Engineer: The target is a proteasome ATPase, possibly just one domain of it, from an Acidimicrobiales bacterium: MTDINTLSARVAALEDRLAAMEQRVITRQVSVVDELGVERVILRATSGTGSVLVRLDRPEGLTTGIELVATEPIDEEPIVGIYAIRDGDSSI

The starting design is a 92-residue minibinder: KVVVQWEHVKGDLVRLLLQYIDDEGNRTSPSIMFMNPKKKWSPETRQKYIDNFREVLGADLSDAQLSQLIDAVIEAVKSSSAPSGSFEVPLQ

Here is the predicted structure of the unmutated complex.
């Protein structure tokens, strides 16, 4: 049933499956939602920007939370930062 | 409509948090952008910002609507002496 060649083939197949599973999570956005469907953690990539937002949704449509961002804004210097979104205060 | 939260971050750069809300109240994920509202843009740079706003909002908005949004953001930030603020932009 099991010889060294069979085990080696199984290991290679498992490595291929693992690599494929890693490729299966290729997306531009992952949202973690609570029981009410409110997005609480958002990982997102758009052109030139990667970000993570951890948020509290407010009824007025405003967002409060913390964001990690790395971005190269159009015709601007790159930005890497951590920002607090709280009453207009962006300090960490 | 688009809910805009904005904040001065460094130099003339402004960080935006954008959320599109349709007529039924469905909201897109909050999206992060950076721009310099005081900078004069070439037509090519302005088109890149229009395309970037469309991408981050994830909504089927026309160039005219996105141009209206961009101009509203520039006006709101330039007319304010506060370090941050929020407002809504109704779109056609």
């Amino acid at each position: 049933m099991t010889d060294i060649n069979t085990l080696s083939a199984r290991v290679a197949a498992l490595e291929d499956r693992l690599a494929a599973m890693e490729q299966r999570v290729i997306t531009r956005q992952v949202s973690v939602v609570d029981e009410l469907g409110v997005e609480r953690v958002i990982l997102r990539a758009t052109s030139g920007t990667g970000s993570v937002l951890v948020r509290l949704d407010r009824p007025e449509g405003l967002t409060t939370g913390i964001e990690l961002v790395a971005t190269e804004p159009i015709d601007e210097e790159p930005i890497v930062g951590i920002y607090a979104i709280r009453d207009g205060d962006s300090s960490i | 409509k688009v809910v805009v939260q904005w904040e001065h971050v460094k130099g003339d750069l402004v960080r935006l948090l954008l959320q599109y809300i349709d007529d039924e109240g469905n909201r897109t994920s909050p999206s992060i952008m950076f721009m310099n509202p005081k900078k004069k843009w070439s037509p090519e740079t302005r088109q890149k910002y229009i395309d970037n706003f469309r991408e981050v909002l994830g909504a089927d908005l026309s160039d005219a609507q996105l141009s209206q949004l961009i101009d509203a953001v520039i006006e709101a930030v330039k007319s304010s002496s506060a370090p941050s603020g929020s407002f809504e932009v109704p779109l056609q």

How does it sit?

Analyst: Every structure and outcome here is computed, and none is measured. The binder's strands cover target L62, T63, Y83 and I85, with binder F34 nestled among V69, T71, P73, I79 and Y83. Binder R15 and K39 form salt bridges with target E67 and E76. The first helix runs from target I74 and D75 to R44, T46 and S47.

Engineer: What does V3->D + E55->G do?

Analyst: This candidate is inferior to the start by the score. Binder position 3 only grazes the target either way. Glycine gives up E55's packing on target T46 and hydrogen bonds to R44 and S47, and may also loosen the helix.

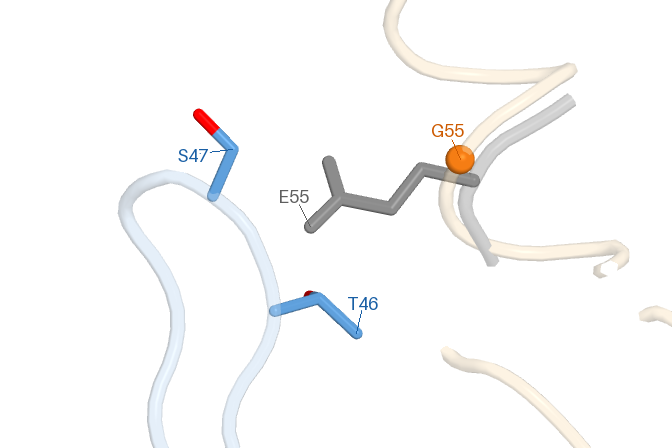
E55->G near target T46 and S47, with the old side chain gray, the new one orange and target residues blue. Here and below, any dashes link polar atoms that lie close in one sampled model; the text counts only contacts that most of the models share.

Engineer: And V3->H + S31->Y?

Analyst: It is predicted to diminish binding. Histidine stays peripheral. Tyrosine trades serine's hydrogen bond to target R44 for packing on R44 and T46 and a bond to T46. The contacts leave the decline unexplained.

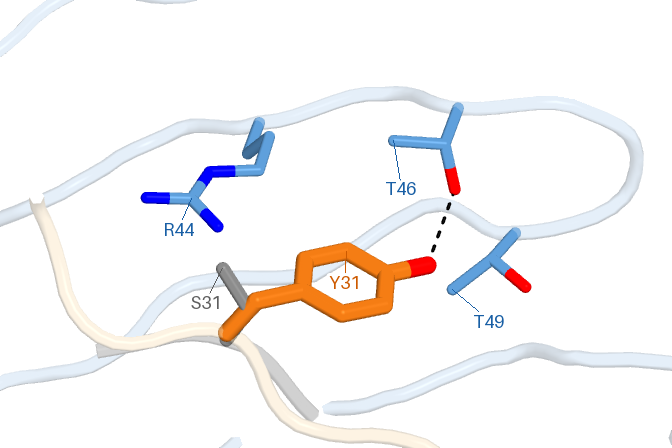
S31->Y beside target R44, T46 and T49.

Engineer: What about P30->K + E88->R?

Analyst: This is superior by the score and becomes the working design. Proline rested on target L53 and R55. Lysine keeps the R55 packing despite their like charges, and hydrogen-bonds to T63 and the G61 backbone. Binder E88 had no steady partner, whereas arginine forms a salt bridge with target E60. Either substitution could be responsible.

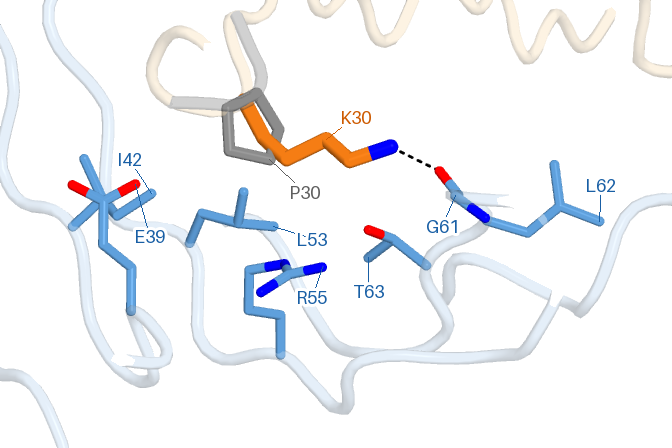
P30->K among target L53, R55, G61 and T63.

Engineer: How does L13->Y + E55->M fare?

Analyst: It is far inferior to the working design by the score. No reliable pose emerges, so new contacts are unknown. Both replaced residues served the interface, leucine against target E76 and I79, glutamate at T46 and S47.

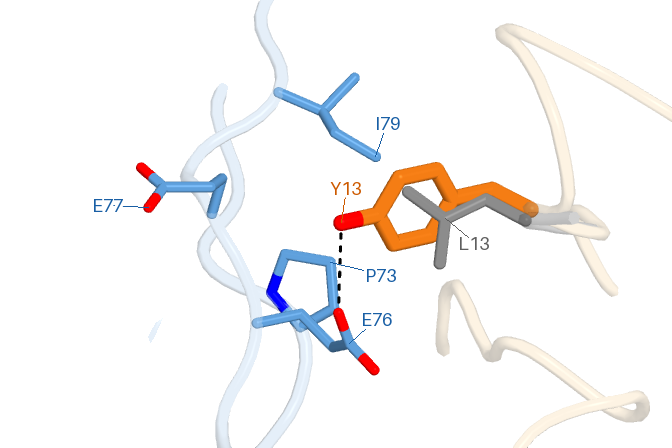
L13->Y near target P73, E76 and I79.

Engineer: And R15->K + K39->M?

Analyst: Predicted binding diminishes. Lysine preserves the salt bridge to target E67 but drops arginine's hydrogen bond to the A84 backbone. Methionine lies against target D75, losing K39's backbone bond there and its salt bridge to E76. That acidic loop probably prefers a positive partner.

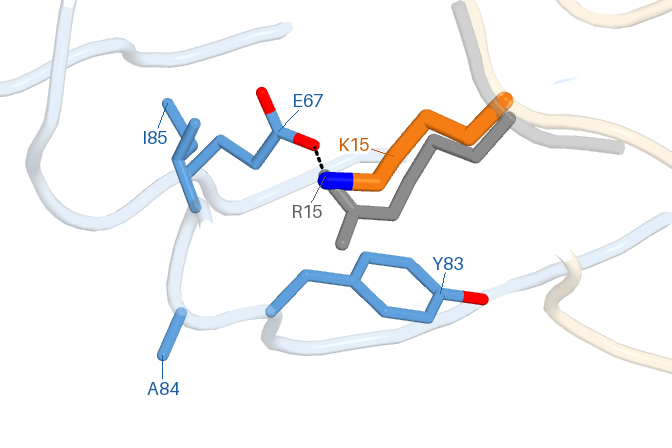
R15->K beside target E67, Y83, A84 and I85.

Engineer: What comes of N36->M + E55->D?

Analyst: The pair is predicted to diminish binding sharply, and its placement is uncertain. Binder N36 only brushed target E76. Aspartate keeps E55's charge but may be too short for target S47, though methionine could also be at fault.

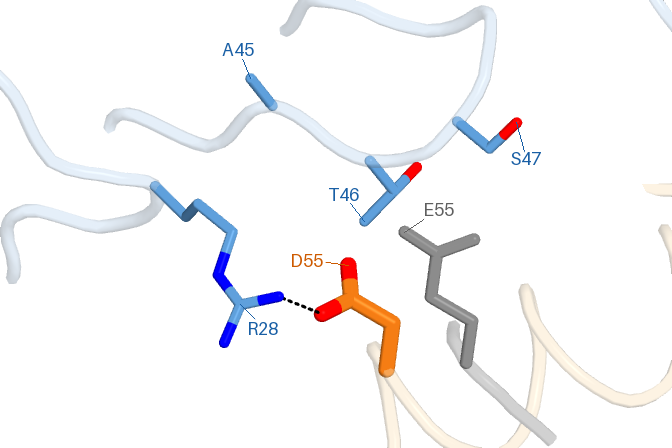
E55->D near target T46 and S47.

Engineer: How about Q5->N + K30->V?

Analyst: By the score, it is far inferior. The shorter asparagine leaves target L62 and T63 and bonds to the G88 backbone. Valine packs on target L53 and R55 but cannot make lysine's hydrogen bonds. Binder S29 also loses target Q29 and E39, suggesting a wider disturbance.

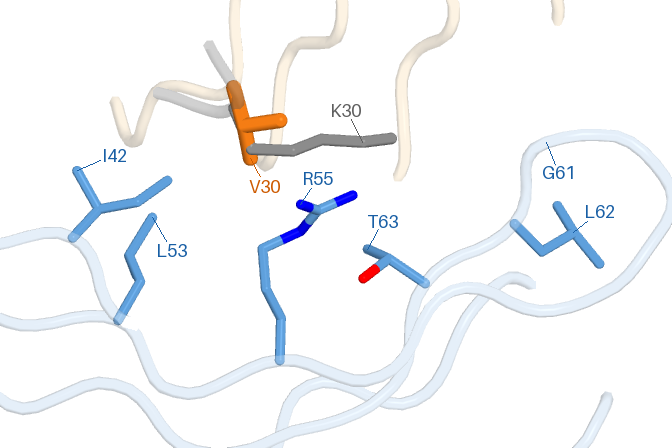
K30->V among target L53, R55, G61 and T63.

Engineer: And K48->I + E55->A?

Analyst: Predicted binding diminishes greatly. Isoleucine still rests on target I74, although binder N52 slips off it. Alanine only skims target R44, T46 and S47, so the missing hydrogen bonds are a plausible cause.

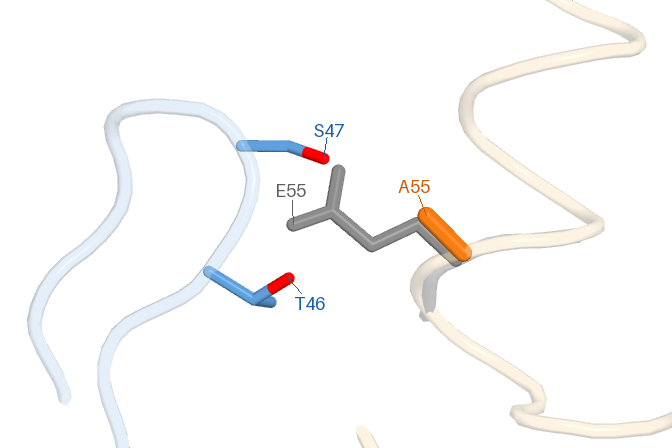
E55->A beside target T46 and S47.

Engineer: What does Q5->K + E55->S give?

Analyst: A candidate far inferior by the score, with no dependable pose. It replaces the binder's hydrogen-bond partners for target T63 and S47 together, so their effects cannot be separated.

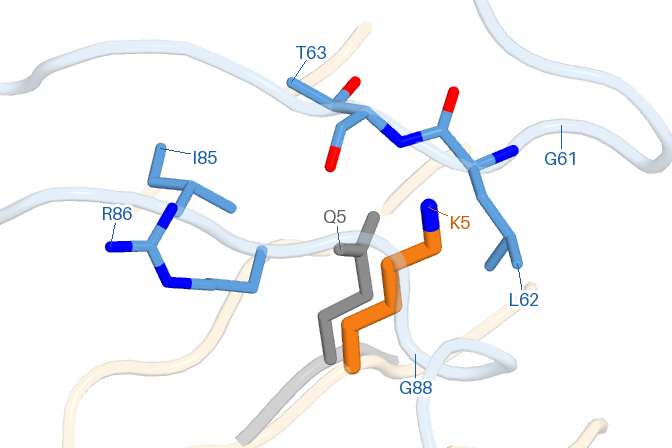
Q5->K, laid onto the earlier design's pose, near target L62, T63 and I85.

Engineer: What about F34->E + N52->V?

Analyst: It is predicted to diminish binding substantially. Glutamate hydrogen-bonds to target T71 but abandons phenylalanine's packing on V69, I79 and Y83. A charge probably suits this greasy pocket poorly, especially near negative target E67. Valine also retains little of N52's contact with target I74.

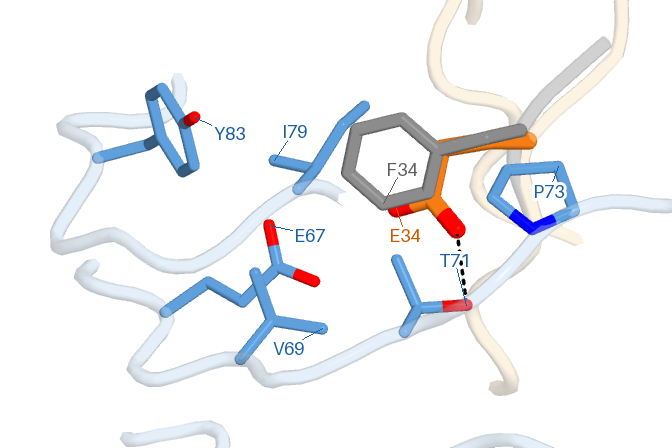
F34->E among target E67, V69, T71, I79 and Y83.

Engineer: And S29->T + F34->N?

Analyst: That is far inferior by the score, and the model cannot place it with confidence. Serine had bonded to target Q29 and E39. Asparagine is neutral but small and polar, so it probably cannot fill the pocket as phenylalanine does.

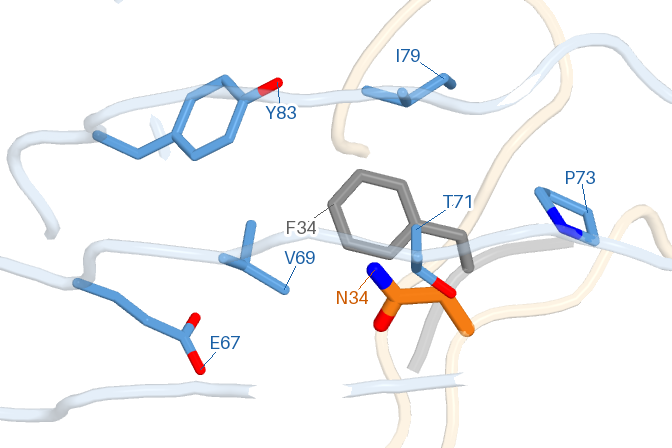
F34->N among target V69, T71, P73, I79 and Y83.

Engineer: How does E55->V + R88->L compare?

Analyst: Binding is predicted to diminish. Valine makes only glancing contact around target T46, and leucine forfeits the salt bridge to target E60. A new hydrogen bond from binder N52 to target S47 apparently does not compensate.

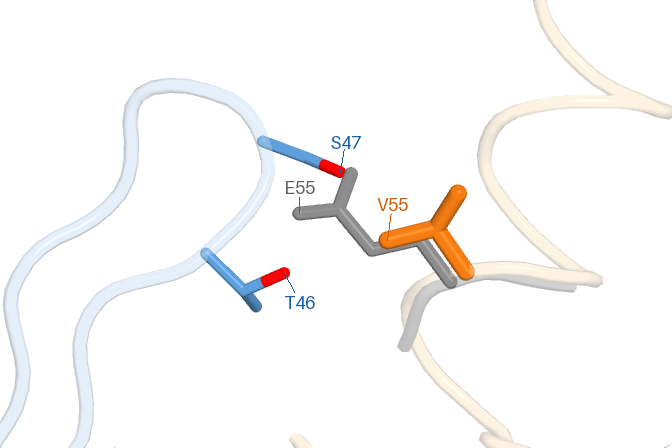
E55->V beside target T46 and S47.

Engineer: What of L13->M + R15->H?

Analyst: The score marks it as far inferior. Methionine keeps leucine's contacts and adds target P73. Histidine hydrogen-bonds to target E67 and meets I85, but lacks arginine's salt bridge and Y83 packing. Binder S29 and K30 also lose hydrogen bonds, so the damage may spread.

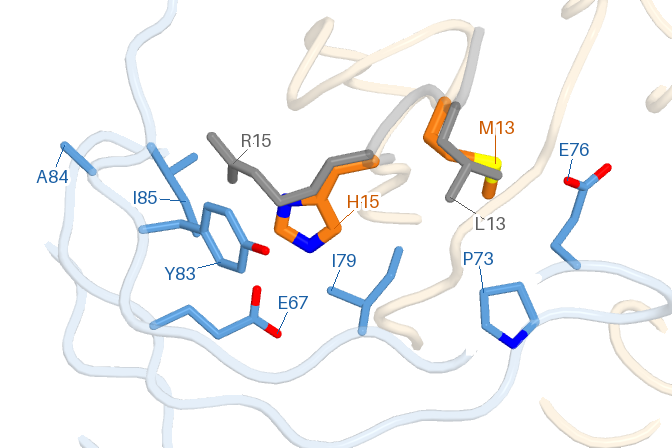
R15->H + L13->M near target E67, P73, I79 and Y83.

Engineer: And E55->R + V56->Q?

Analyst: A large drop in binding is predicted. Glutamine retains valine's backbone bond to target R44. Arginine still hydrogen-bonds to target S47, but loses E55's packing and backbone bonds, so simply reaching S47 seems insufficient.

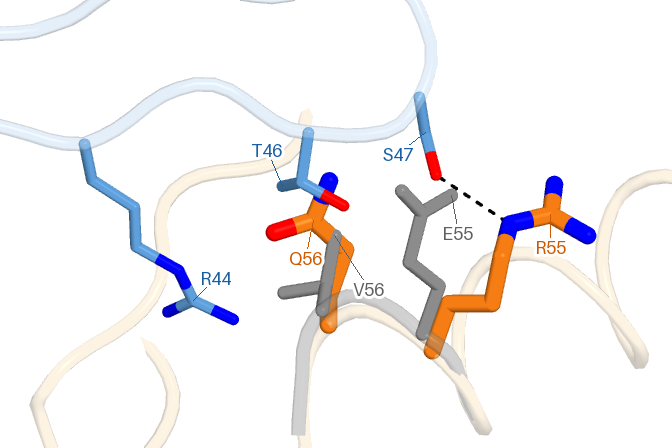
E55->R + V56->Q beside target R44, T46 and S47.

Engineer: What happens with Q5->I + S86->D?

Analyst: It comes out far inferior by the score, without a trustworthy pose. Isoleucine's side chain cannot make glutamine's hydrogen bond to the target T63 backbone. Aspartate adds charge where serine lightly met target L62 and G88. Either might matter.

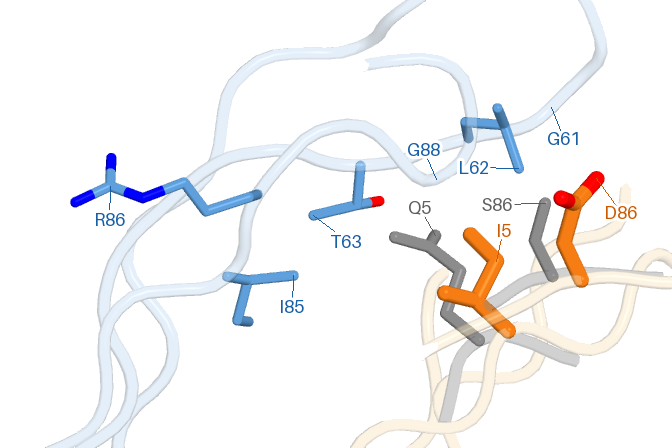
Q5->I + S86->D, laid onto the earlier design's pose, near target L62, T63 and G88.

Engineer: How about L13->I + R15->M?

Analyst: This is predicted to diminish binding. Isoleucine keeps leucine's partners. Methionine packs on target E67 and Y83 but offers no salt bridge, a likely cost. Binder K30 gains one with target D57, while binder F34, Y49 and N52 shed contacts with target I79 or I74.

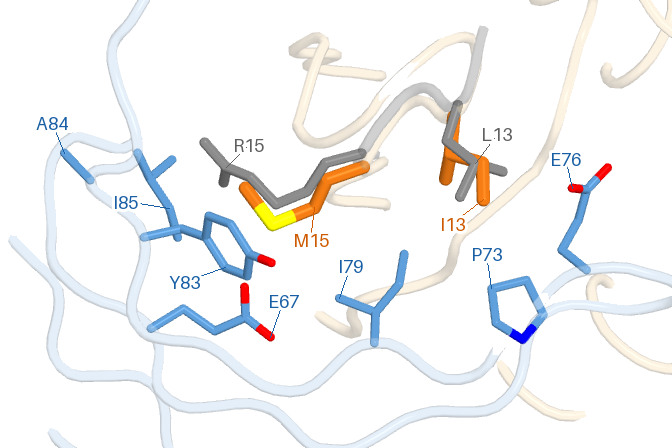
R15->M + L13->I near target E67, E76, I79 and Y83.

Engineer: And I32->T + S86->A?

Analyst: It is predicted to boost binding, and both substitutions join the working design. Isoleucine merely leaned on target E67, while threonine adds a hydrogen bond, plausibly a better match for a carboxylate. Alanine, like serine, makes little contact. Binder R15 and K30 lose their bonds to target A84 and T63, but R15 gains packing on I85 and K30 escapes the repulsion from R55. Neither substitution is tested alone.

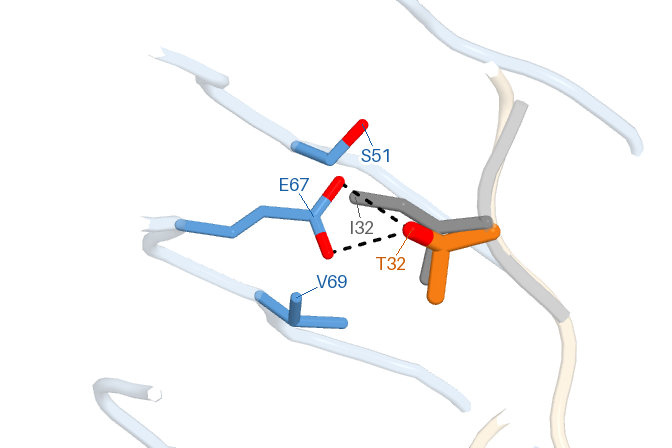
I32->T beside target S51, E67 and V69.

Engineer: What about L13->F + S31->L?

Analyst: Against the updated working design, it is far inferior by the score and has no settled pose. Phenylalanine may crowd leucine's spot by target E76 and I79, and leucine at 31 cannot supply serine's side-chain hydrogen bond to target R44.

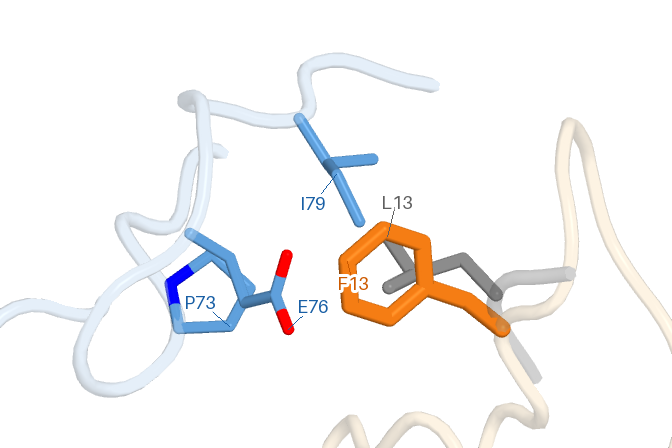
L13->F near target P73, E76 and I79.

Engineer: Which design is best overall?

Analyst: The one carrying P30->K + E88->R + I32->T + S86->A, far superior to the start by the score and with a confidently predicted interface: KVVVQWEHVKGDLVRLLLQYIDDEGNRTSKSTMFMNPKKKWSPETRQKYIDNFREVLGADLSDAQLSQLIDAVIEAVKSSSAPSGAFRVPLQ

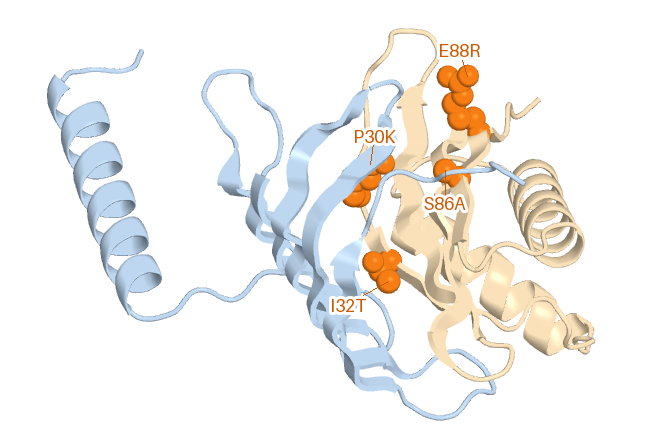
The final complex, with the target pale blue, the binder pale orange and side chains that differ from the start as orange spheres.

Engineer: So what does this target want from a binder?

Analyst: Substitutions come in pairs, so each preference is an inference. The predictions favor phenylalanine at binder 34 for the pocket around target V69, I79 and Y83, with leucine nearby at 13. They favor glutamate at binder 55 against target T46 and S47, glutamine at 5 for the T63 backbone, and serine at 31 for R44.

Acidic target residues appear to want positive or hydrogen-bonding partners: binder R15 and T32 for E67, K39 for E76, and perhaps R88 for E60, though that pairing is not among the final design's main contacts. Binder K30 suits the target G61 backbone. The predictions argue against polar residues at binder 34, rings at 13, bulk at 31, and replacing Q5, R15 or E55, even with close relatives.